An arginine on a loop of the target, an aldo/keto reductase from an unclassified Mesorhizobium, sits beside a stretch of nonpolar helix surface. The starting minibinder, 82 residues long, covers this site with its second and third helices and its tail. Every structure here, and every effect on binding, is computed rather than measured.

Target sequence: MATNQIEMSVLKTNALMDGSLDHAQRLGYAPMIWSPLGGGLLFTGKEGREARVRAAIAAVAAEIGAGDLAAVAIAWLLRHPARLAPVLGTMKPERLAAMVKALEIDLDRQQWFAILEASEGRPVA

Starting binder: QEISSFESAFALLKELAKKIKKKESLSTVRRVAINIFESAEKYVEKQPDISDEDRRELNFLASRALDLLQYKLQNDDSFFFQ

Computed backbone of the complex, before any changes:
Amino acid sequence: MATNQIEMSVLKTNALMDGSLDHAQRLGYAPMIWSPLGGGLLFTGKEGREARVRAAIAAVAAEIGAGDLAAVAIAWLLRHPARLAPVLGTMKPERLAAMVKALEIDLDRQQWFAILEASEGRPVA
Amino acid sequence: QEISSFESAFALLKELAKKIKKKESLSTVRRVAINIFESAEKYVEKQPDISDEDRRELNFLASRALDLLQYKLQNDDSFFFQ
């Protein structure tokens, strides 16, 4: 297998369109997702995309009463049917804590696509 | 009164698989998965340097728990298939 590791996050969404997730589903394996929080750019990034996504995630967090934007970003990845496995890497306590919070979040269809649209910078139909 | 060991977390992984096979609710399955990650978090917090072997086993545990949970979600939720 050339790779089953995919870089994907709310800030890097090309895997949704390039066929790699469909390929993983057909082969029955769970892709390992690197940089699930965009390497921290979700919180520190100054580009228009990063600001749009941060605002969309914050709005969703407010709707559901969640206080952790990282948890919402991870929940977004976990909601996809390709069984995405965010890499926990060195097993730092803060990443495990974010995962615990993410597992309590169940984004609905409107919330999931609102985040995607913010990331793409355009409507997605 | 087992506190936080790999044996405890692996027992929870077996419980998770069993509850999925018995078709228990998504909320029940989700709670067991959360307990696995909470147990892993507590284990790591107690250790300034986990060994490479412990790290590999924790990653395996986490990967299996996520796979099982997402399998249950896929079978109980048609969110993307409507």

Swaps always name binder positions, and each trial is compared with the baseline, the best design so far.

The first trial combines E41L and Q74D. The binder's Glu41, in helix 2, lies against the target's Leu96 and Ala97, while its Gln74, in helix 3, grazes the target's Pro81 and Arg83. The pair ranks lower. The leucine also reaches the target's Pro93 and the aspartate stays marginal, but contacts fade at binder positions 40 and 55.

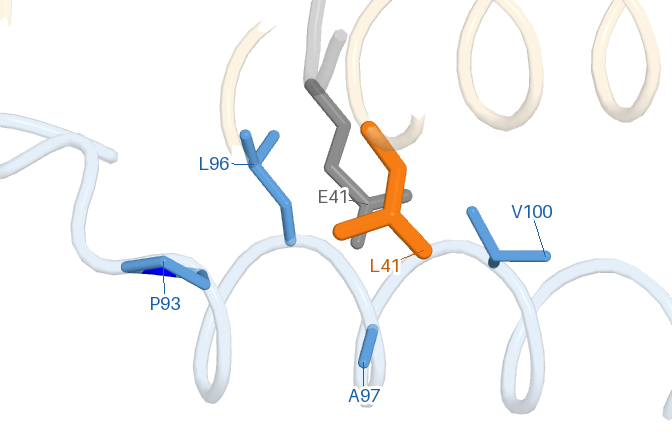
E41L near the target's Pro93, Leu96 and Ala97, with the old side chain gray, the new one orange and target residues blue. Dashes in these pictures mark polar contacts in a single prediction; the text follows the consensus of the predictions, so the two can differ.

Next comes Q74D alone, at the fringe of the target's Pro81 and Arg83. It ranks far lower, with no reliable binding arrangement predicted. The old contacts do not explain this, but the result suggests that E41L softened the damage in the first trial.

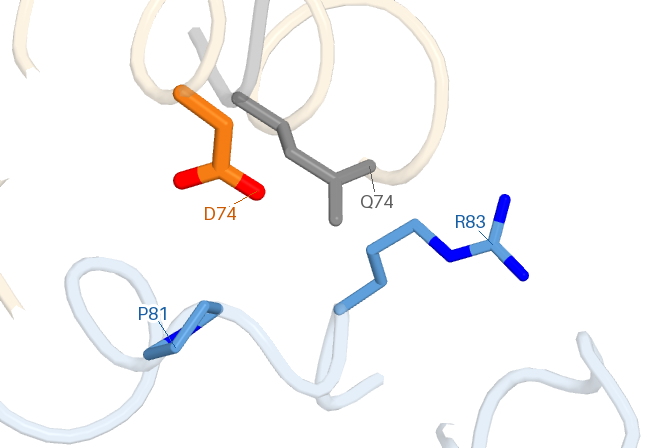
Q74D beside the target's Pro81 and Arg83.

N59Q changes a helix 3 asparagine that hydrogen-bonds to the backbone of the target's Gly89 and touches Met91. With it, F79D replaces a tail phenylalanine lying against the target's Arg79, Asp108, Arg109 and Trp112. The ranking holds roughly level, and neither is kept. Both positions lose their firm contacts, so new ones elsewhere may compensate.

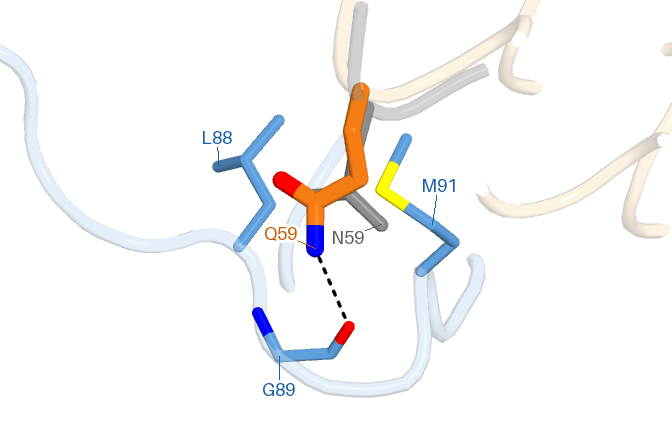
N59Q near the target's Leu88, Gly89 and Met91.

E38F and Q70P alter the binder's Glu38, resting on the target's Val100, and its Gln70, which hydrogen-bonds to the target backbone at Leu78 and Leu84. This design ranks far lower and cannot be placed with confidence. Proline is the likelier culprit, since it disrupts helices and cannot make those bonds, though neither swap is isolated.

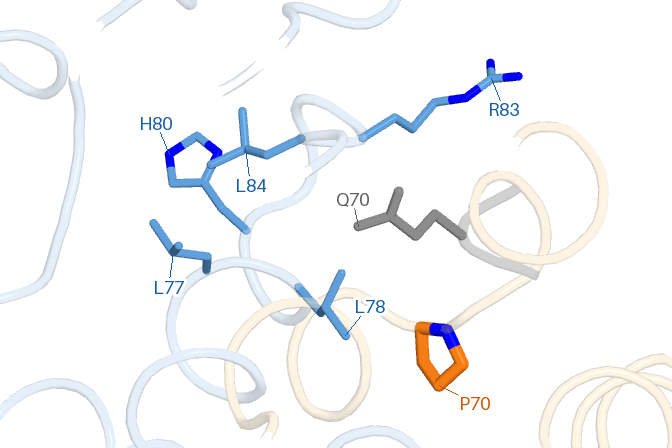
Q70P, overlaid on the earlier design's pose, near the target's Leu78, Arg83 and Leu84.

N59M removes the asparagine bonded to the target's Gly89, while L73E replaces a helix 3 leucine that brushes the target's Leu78 and Arg79. Together they rank far lower, leaving the binder's position uncertain. Losing that bond was tolerated earlier, so it is unlikely to be the whole explanation.

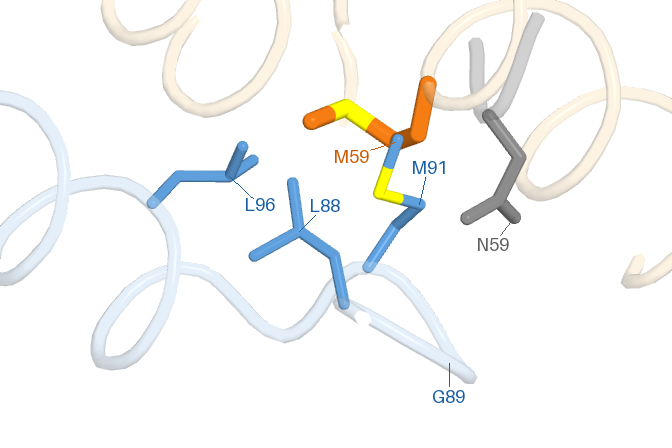
N59M, overlaid on the earlier design's pose, near the target's Gly89 and Met91.

R55E and L73Q act at opposite ends of helix 3, where Arg55 leans on the target's Thr90 and Leu73 skims the target's Leu78 and Arg79. The design ranks higher and becomes the baseline. Glu55 now hydrogen-bonds to the target backbone at Met91, Gln73 at Leu78, and the unchanged Gln74 at Pro81. These bonds plausibly secure both ends of the helix, but the swaps share the credit.

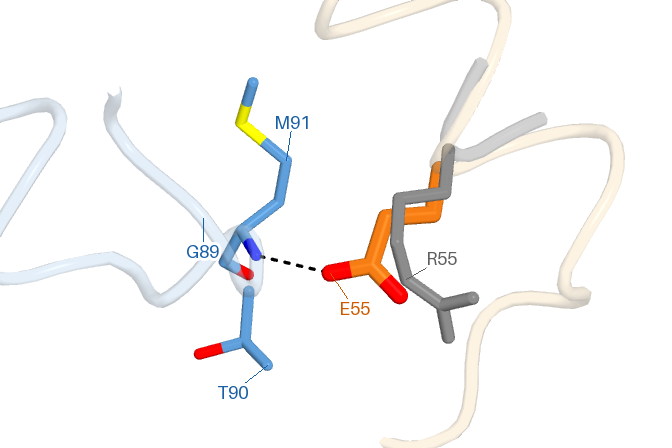
R55E beside the target's Gly89, Thr90 and Met91.

L66M changes a helix 3 leucine touching the target's Met99, and F80W a tail phenylalanine among the target's His80, Pro81, Trp112 and Phe113. The rank hardly moves, so the baseline stays. Methionine adds the target's Leu78 while tryptophan loses Phe113, perhaps an even trade between similar side chains.

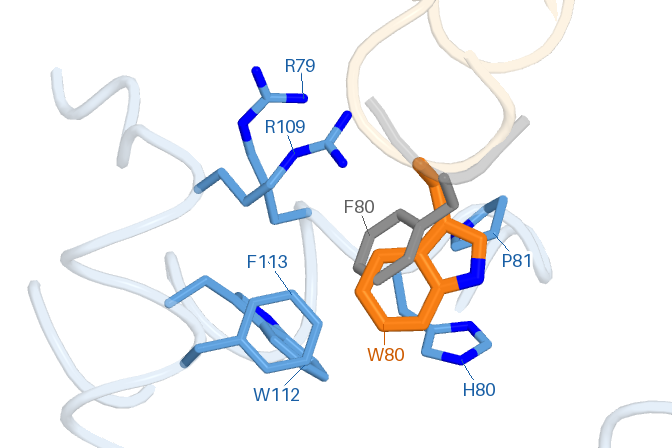
F80W among the target's His80, Pro81, Trp112 and Phe113.

In helix 2, A33S replaces an alanine just reaching the target's Leu103, and E41Q the glutamate over the target's Leu96 and Ala97. The pair ranks about the same and is dropped. Contacts are unchanged, suggesting that the charge at binder position 41 contributes little.

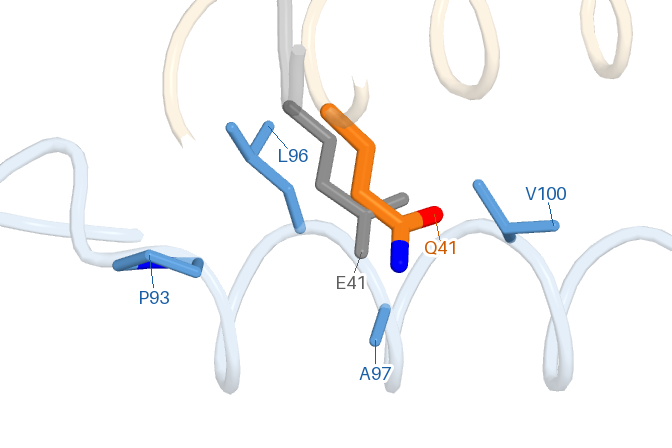
E41Q near the target's Leu96 and Ala97.

S5T changes a helix 1 serine with no lasting target contact. The ranking is essentially unchanged, as is the baseline. Threonine also stays clear of the interface.

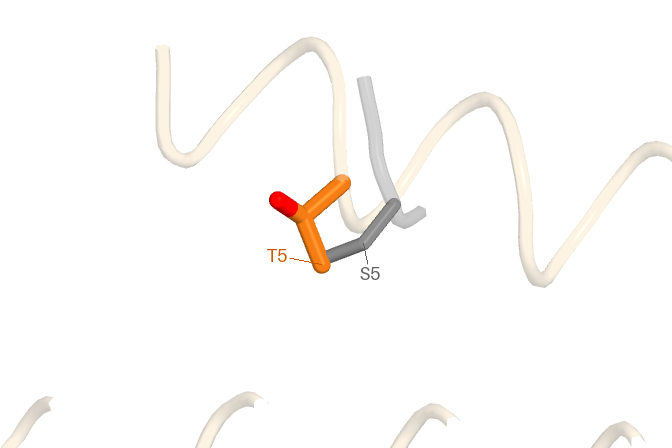
S5T, with no target residue close enough to draw.

Y71R replaces a helix 3 tyrosine lying against the target's Arg83. It ranks higher and is carried forward. The arginine keeps that contact despite the like charges, while the binder's Leu66 gains the target's Ala85 and its Gln70 loses the bond to the target's Leu78. Arginines can stack, and the binder's Asp67, already paired with Arg83, may offset the repulsion, but the contacts do not settle the cause.

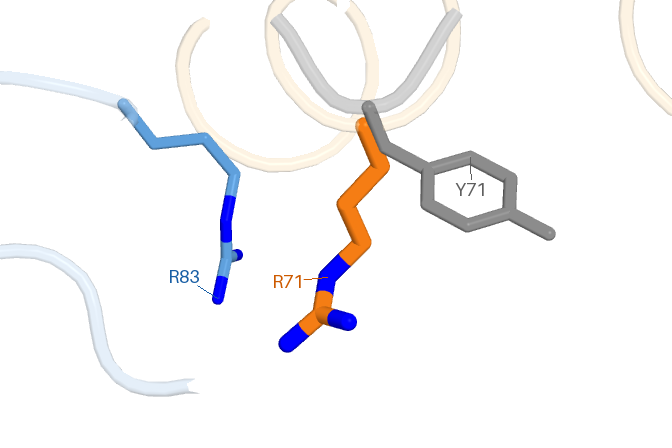
Y71R beside the target's Arg83.

E45Q neutralizes a helix 2 glutamate touching the target's Pro93. It ranks level with the baseline and is left out. Glutamine keeps the contact, which probably needs no charge.

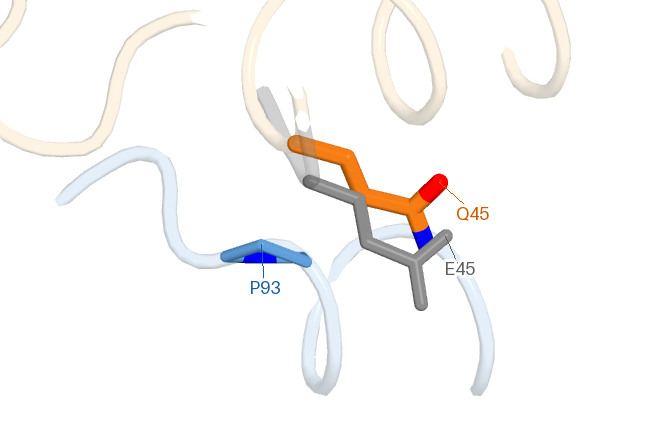
E45Q beside the target's Pro93.

Q70N shortens the binder glutamine that touches the target's Arg83 and bonds to the Leu84 backbone. The result ranks far lower. Asparagine retains both interactions, but the binder's Leu66 loses the target's Ala85 and its Gln73 loses the bond to the target's Leu78. A shorter reach may pull the helix out of position.

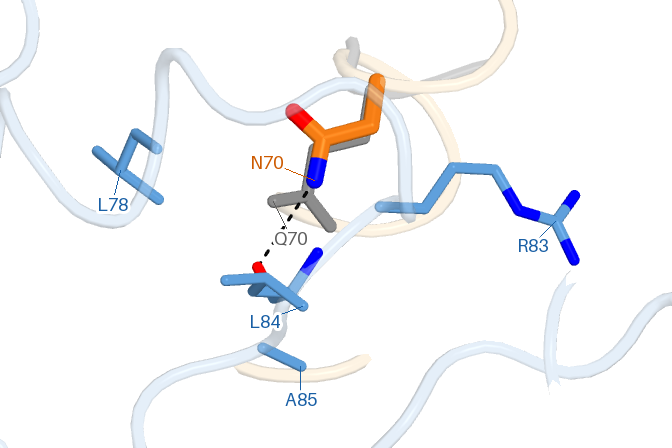
Q70N near the target's Leu78, Arg83, Leu84 and Ala85.

E41D shortens the glutamate over the target's Leu96 and Ala97, and R71G strips away the side chain against the target's Arg83. This combination ranks far lower. Aspartate reaches only Leu96, glycine scarcely meets Arg83, and the binder's Glu55 loses its backbone bond. Both new residues are short and poor helix formers, so either could be responsible.

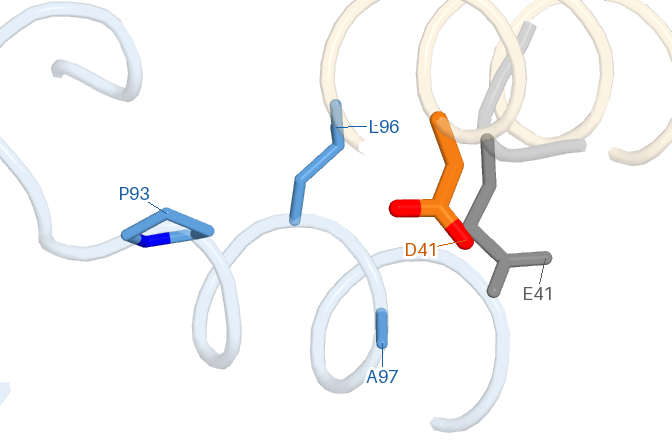
E41D near the target's Pro93, Leu96 and Ala97.

Q70R lengthens the side chain that meets the target's Arg83 and Leu84 backbone. It ranks far lower. The arginine bonds to the target's Leu78 as well as Leu84, but the binder's Gln73 loses its own Leu78 bond and Arg71 leaves the target's Arg83. As with asparagine, a different length seems to unsettle the neighbors.

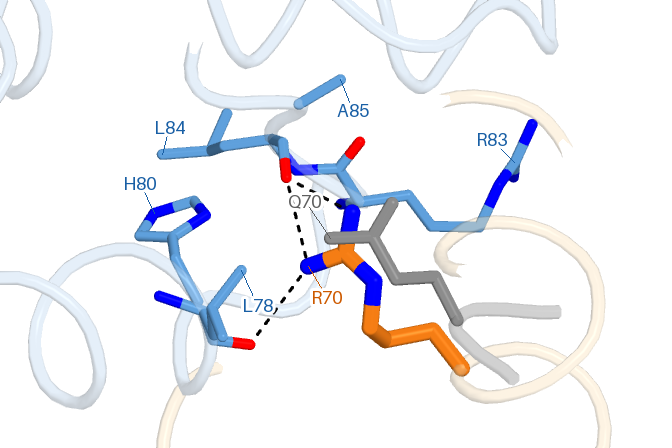
Q70R near the target's Leu78, Arg83 and Leu84.

E55Y replaces the glutamate that touches the target's Thr90 and bonds to the Met91 backbone. The variant ranks far lower. Tyrosine bonds to the target's Gly89 instead, and the binder's Leu66 loses the target's Met99. Carboxylate accepts backbone hydrogen bonds well, and a bulky ring may shift the helix.

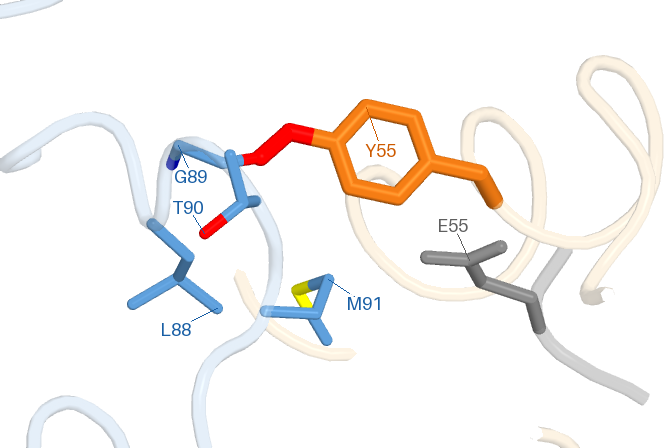
E55Y beside the target's Gly89, Thr90 and Met91.

R30I changes a helix 2 arginine now only skirting the target's Leu103 and Asp106, and F79Q the phenylalanine against the target's Arg79, Asp108 and Arg109. The design ranks far lower, and no dependable complex emerges. Since F79D was tolerated in another pairing, suspicion leans toward losing Arg30, without proof.

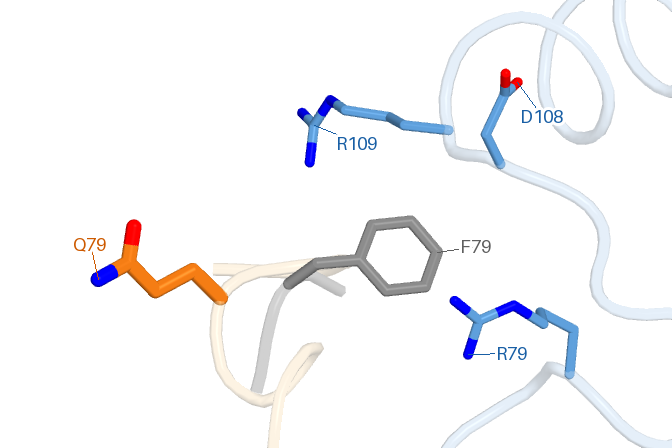
F79Q near the target's Arg79, Asp108 and Arg109.

E41L replaces the glutamate over the target's Leu96 and Ala97, this time with L69F, at a helix 3 leucine that only just reaches the target's Leu103. The pair ranks higher and is adopted. Leu41 adds the target's Pro93, Phe69 settles against Leu103, and the binder's Arg30 regains its bond to that residue's backbone. Fuller coverage of nonpolar surface is the likely benefit, though each swap's share is unknown.

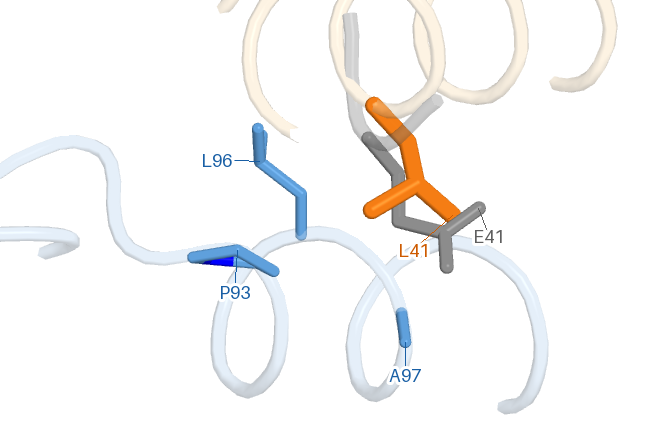
E41L against the target's Pro93, Leu96 and Ala97.

In helix 3, A62D replaces an alanine lightly touching the target's Leu88 and Met91, and L66I a leucine against the target's Leu78, Ala85 and Met99. They rank lower. Isoleucine trades Leu78 for Pro86, and the binder's Glu55 loses its backbone bond. Aspartate brings a charge into nonpolar surroundings, a plausible cost, although the branched isoleucine may also fit poorly.

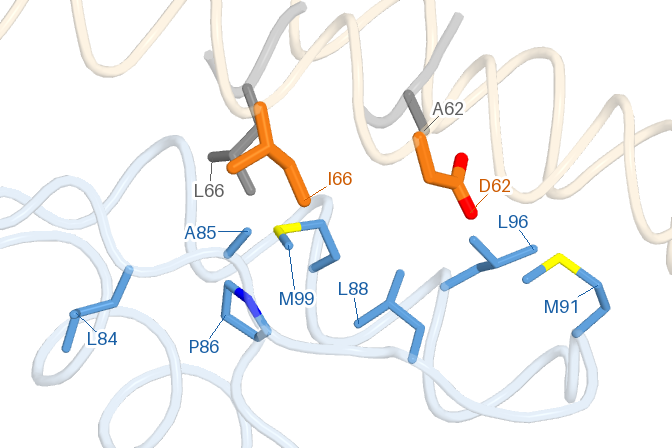
L66I and A62D near the target's Ala85, Pro86, Leu88, Met91 and Met99.

Q73L removes the glutamine bonded to the target's Leu78 backbone, and F79N the ring against the target's Arg79, Asp108, Arg109 and Trp112. This pair ranks lower. Leucine touches Arg79 without replacing the bond, asparagine only grazes Arg109, and the binder's Phe80 slides toward the vacated site. Either the lost bond or the rearranged tail could explain the drop.

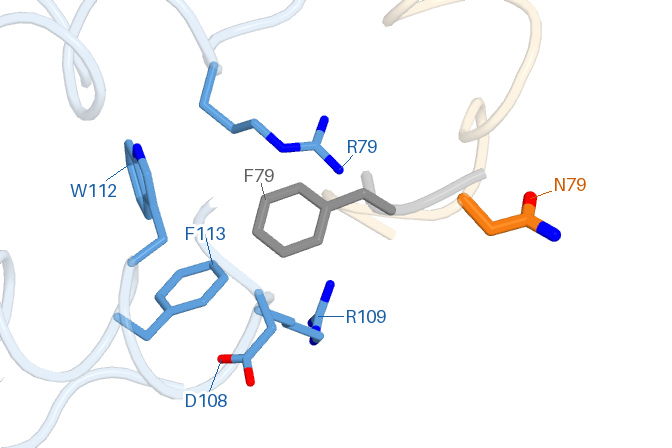
F79N near the target's Arg79, Asp108, Arg109 and Trp112.

The best design carries E41L, R55E, L69F, Y71R and L73Q. It ranks far higher than the start, and its interface is confidently predicted.

Final binder: QEISSFESAFALLKELAKKIKKKESLSTVRRVAINIFESALKYVEKQPDISDEDERELNFLASRALDLFQRKQQNDDSFFFQ

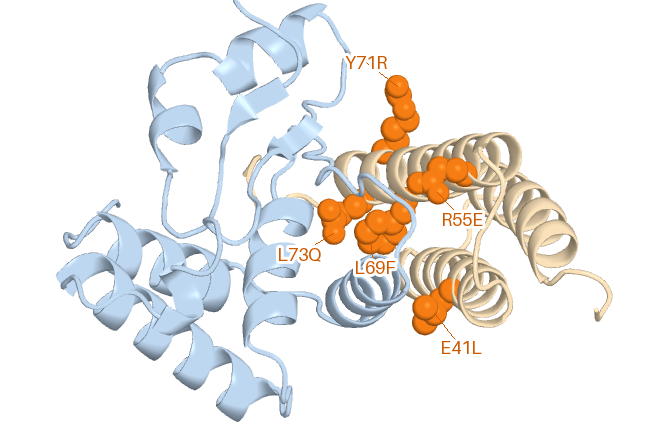
The final complex, with the target pale blue, the binder pale orange and side chains that differ from the start as orange spheres.

The predictions favor a nonpolar center flanked by hydrogen bonds to the target's backbone. The binder's Ile34, Phe37, Leu41, Val44, Leu66 and Phe69 cover the target helix from Pro93 to Leu103. Along binder helix 3, Glu55, Asn59, Gln70, Gln73 and Gln74 bond to the target at Met91, Gly89, Leu84, Leu78 and Pro81, respectively. Glutamine at 70 is the clearest requirement, as both a shorter and a longer side chain rank far lower.

The target's Arg83 is best met by the binder's Asp67 and Arg71. Salt bridges from the binder's Arg30, Arg31 and Asp77 to the target's Asp106, Glu104 and Arg79 line the rim. The tail's Phe79 and Phe80 add aromatic contact around the target's Trp112, though the first is not always essential.

The predictions argue against tyrosine at binder position 55 and aspartate at 74. Proline at 70, glycine at 71, and aspartate at 41 or 62 also look unfavorable, but appear only in paired swaps.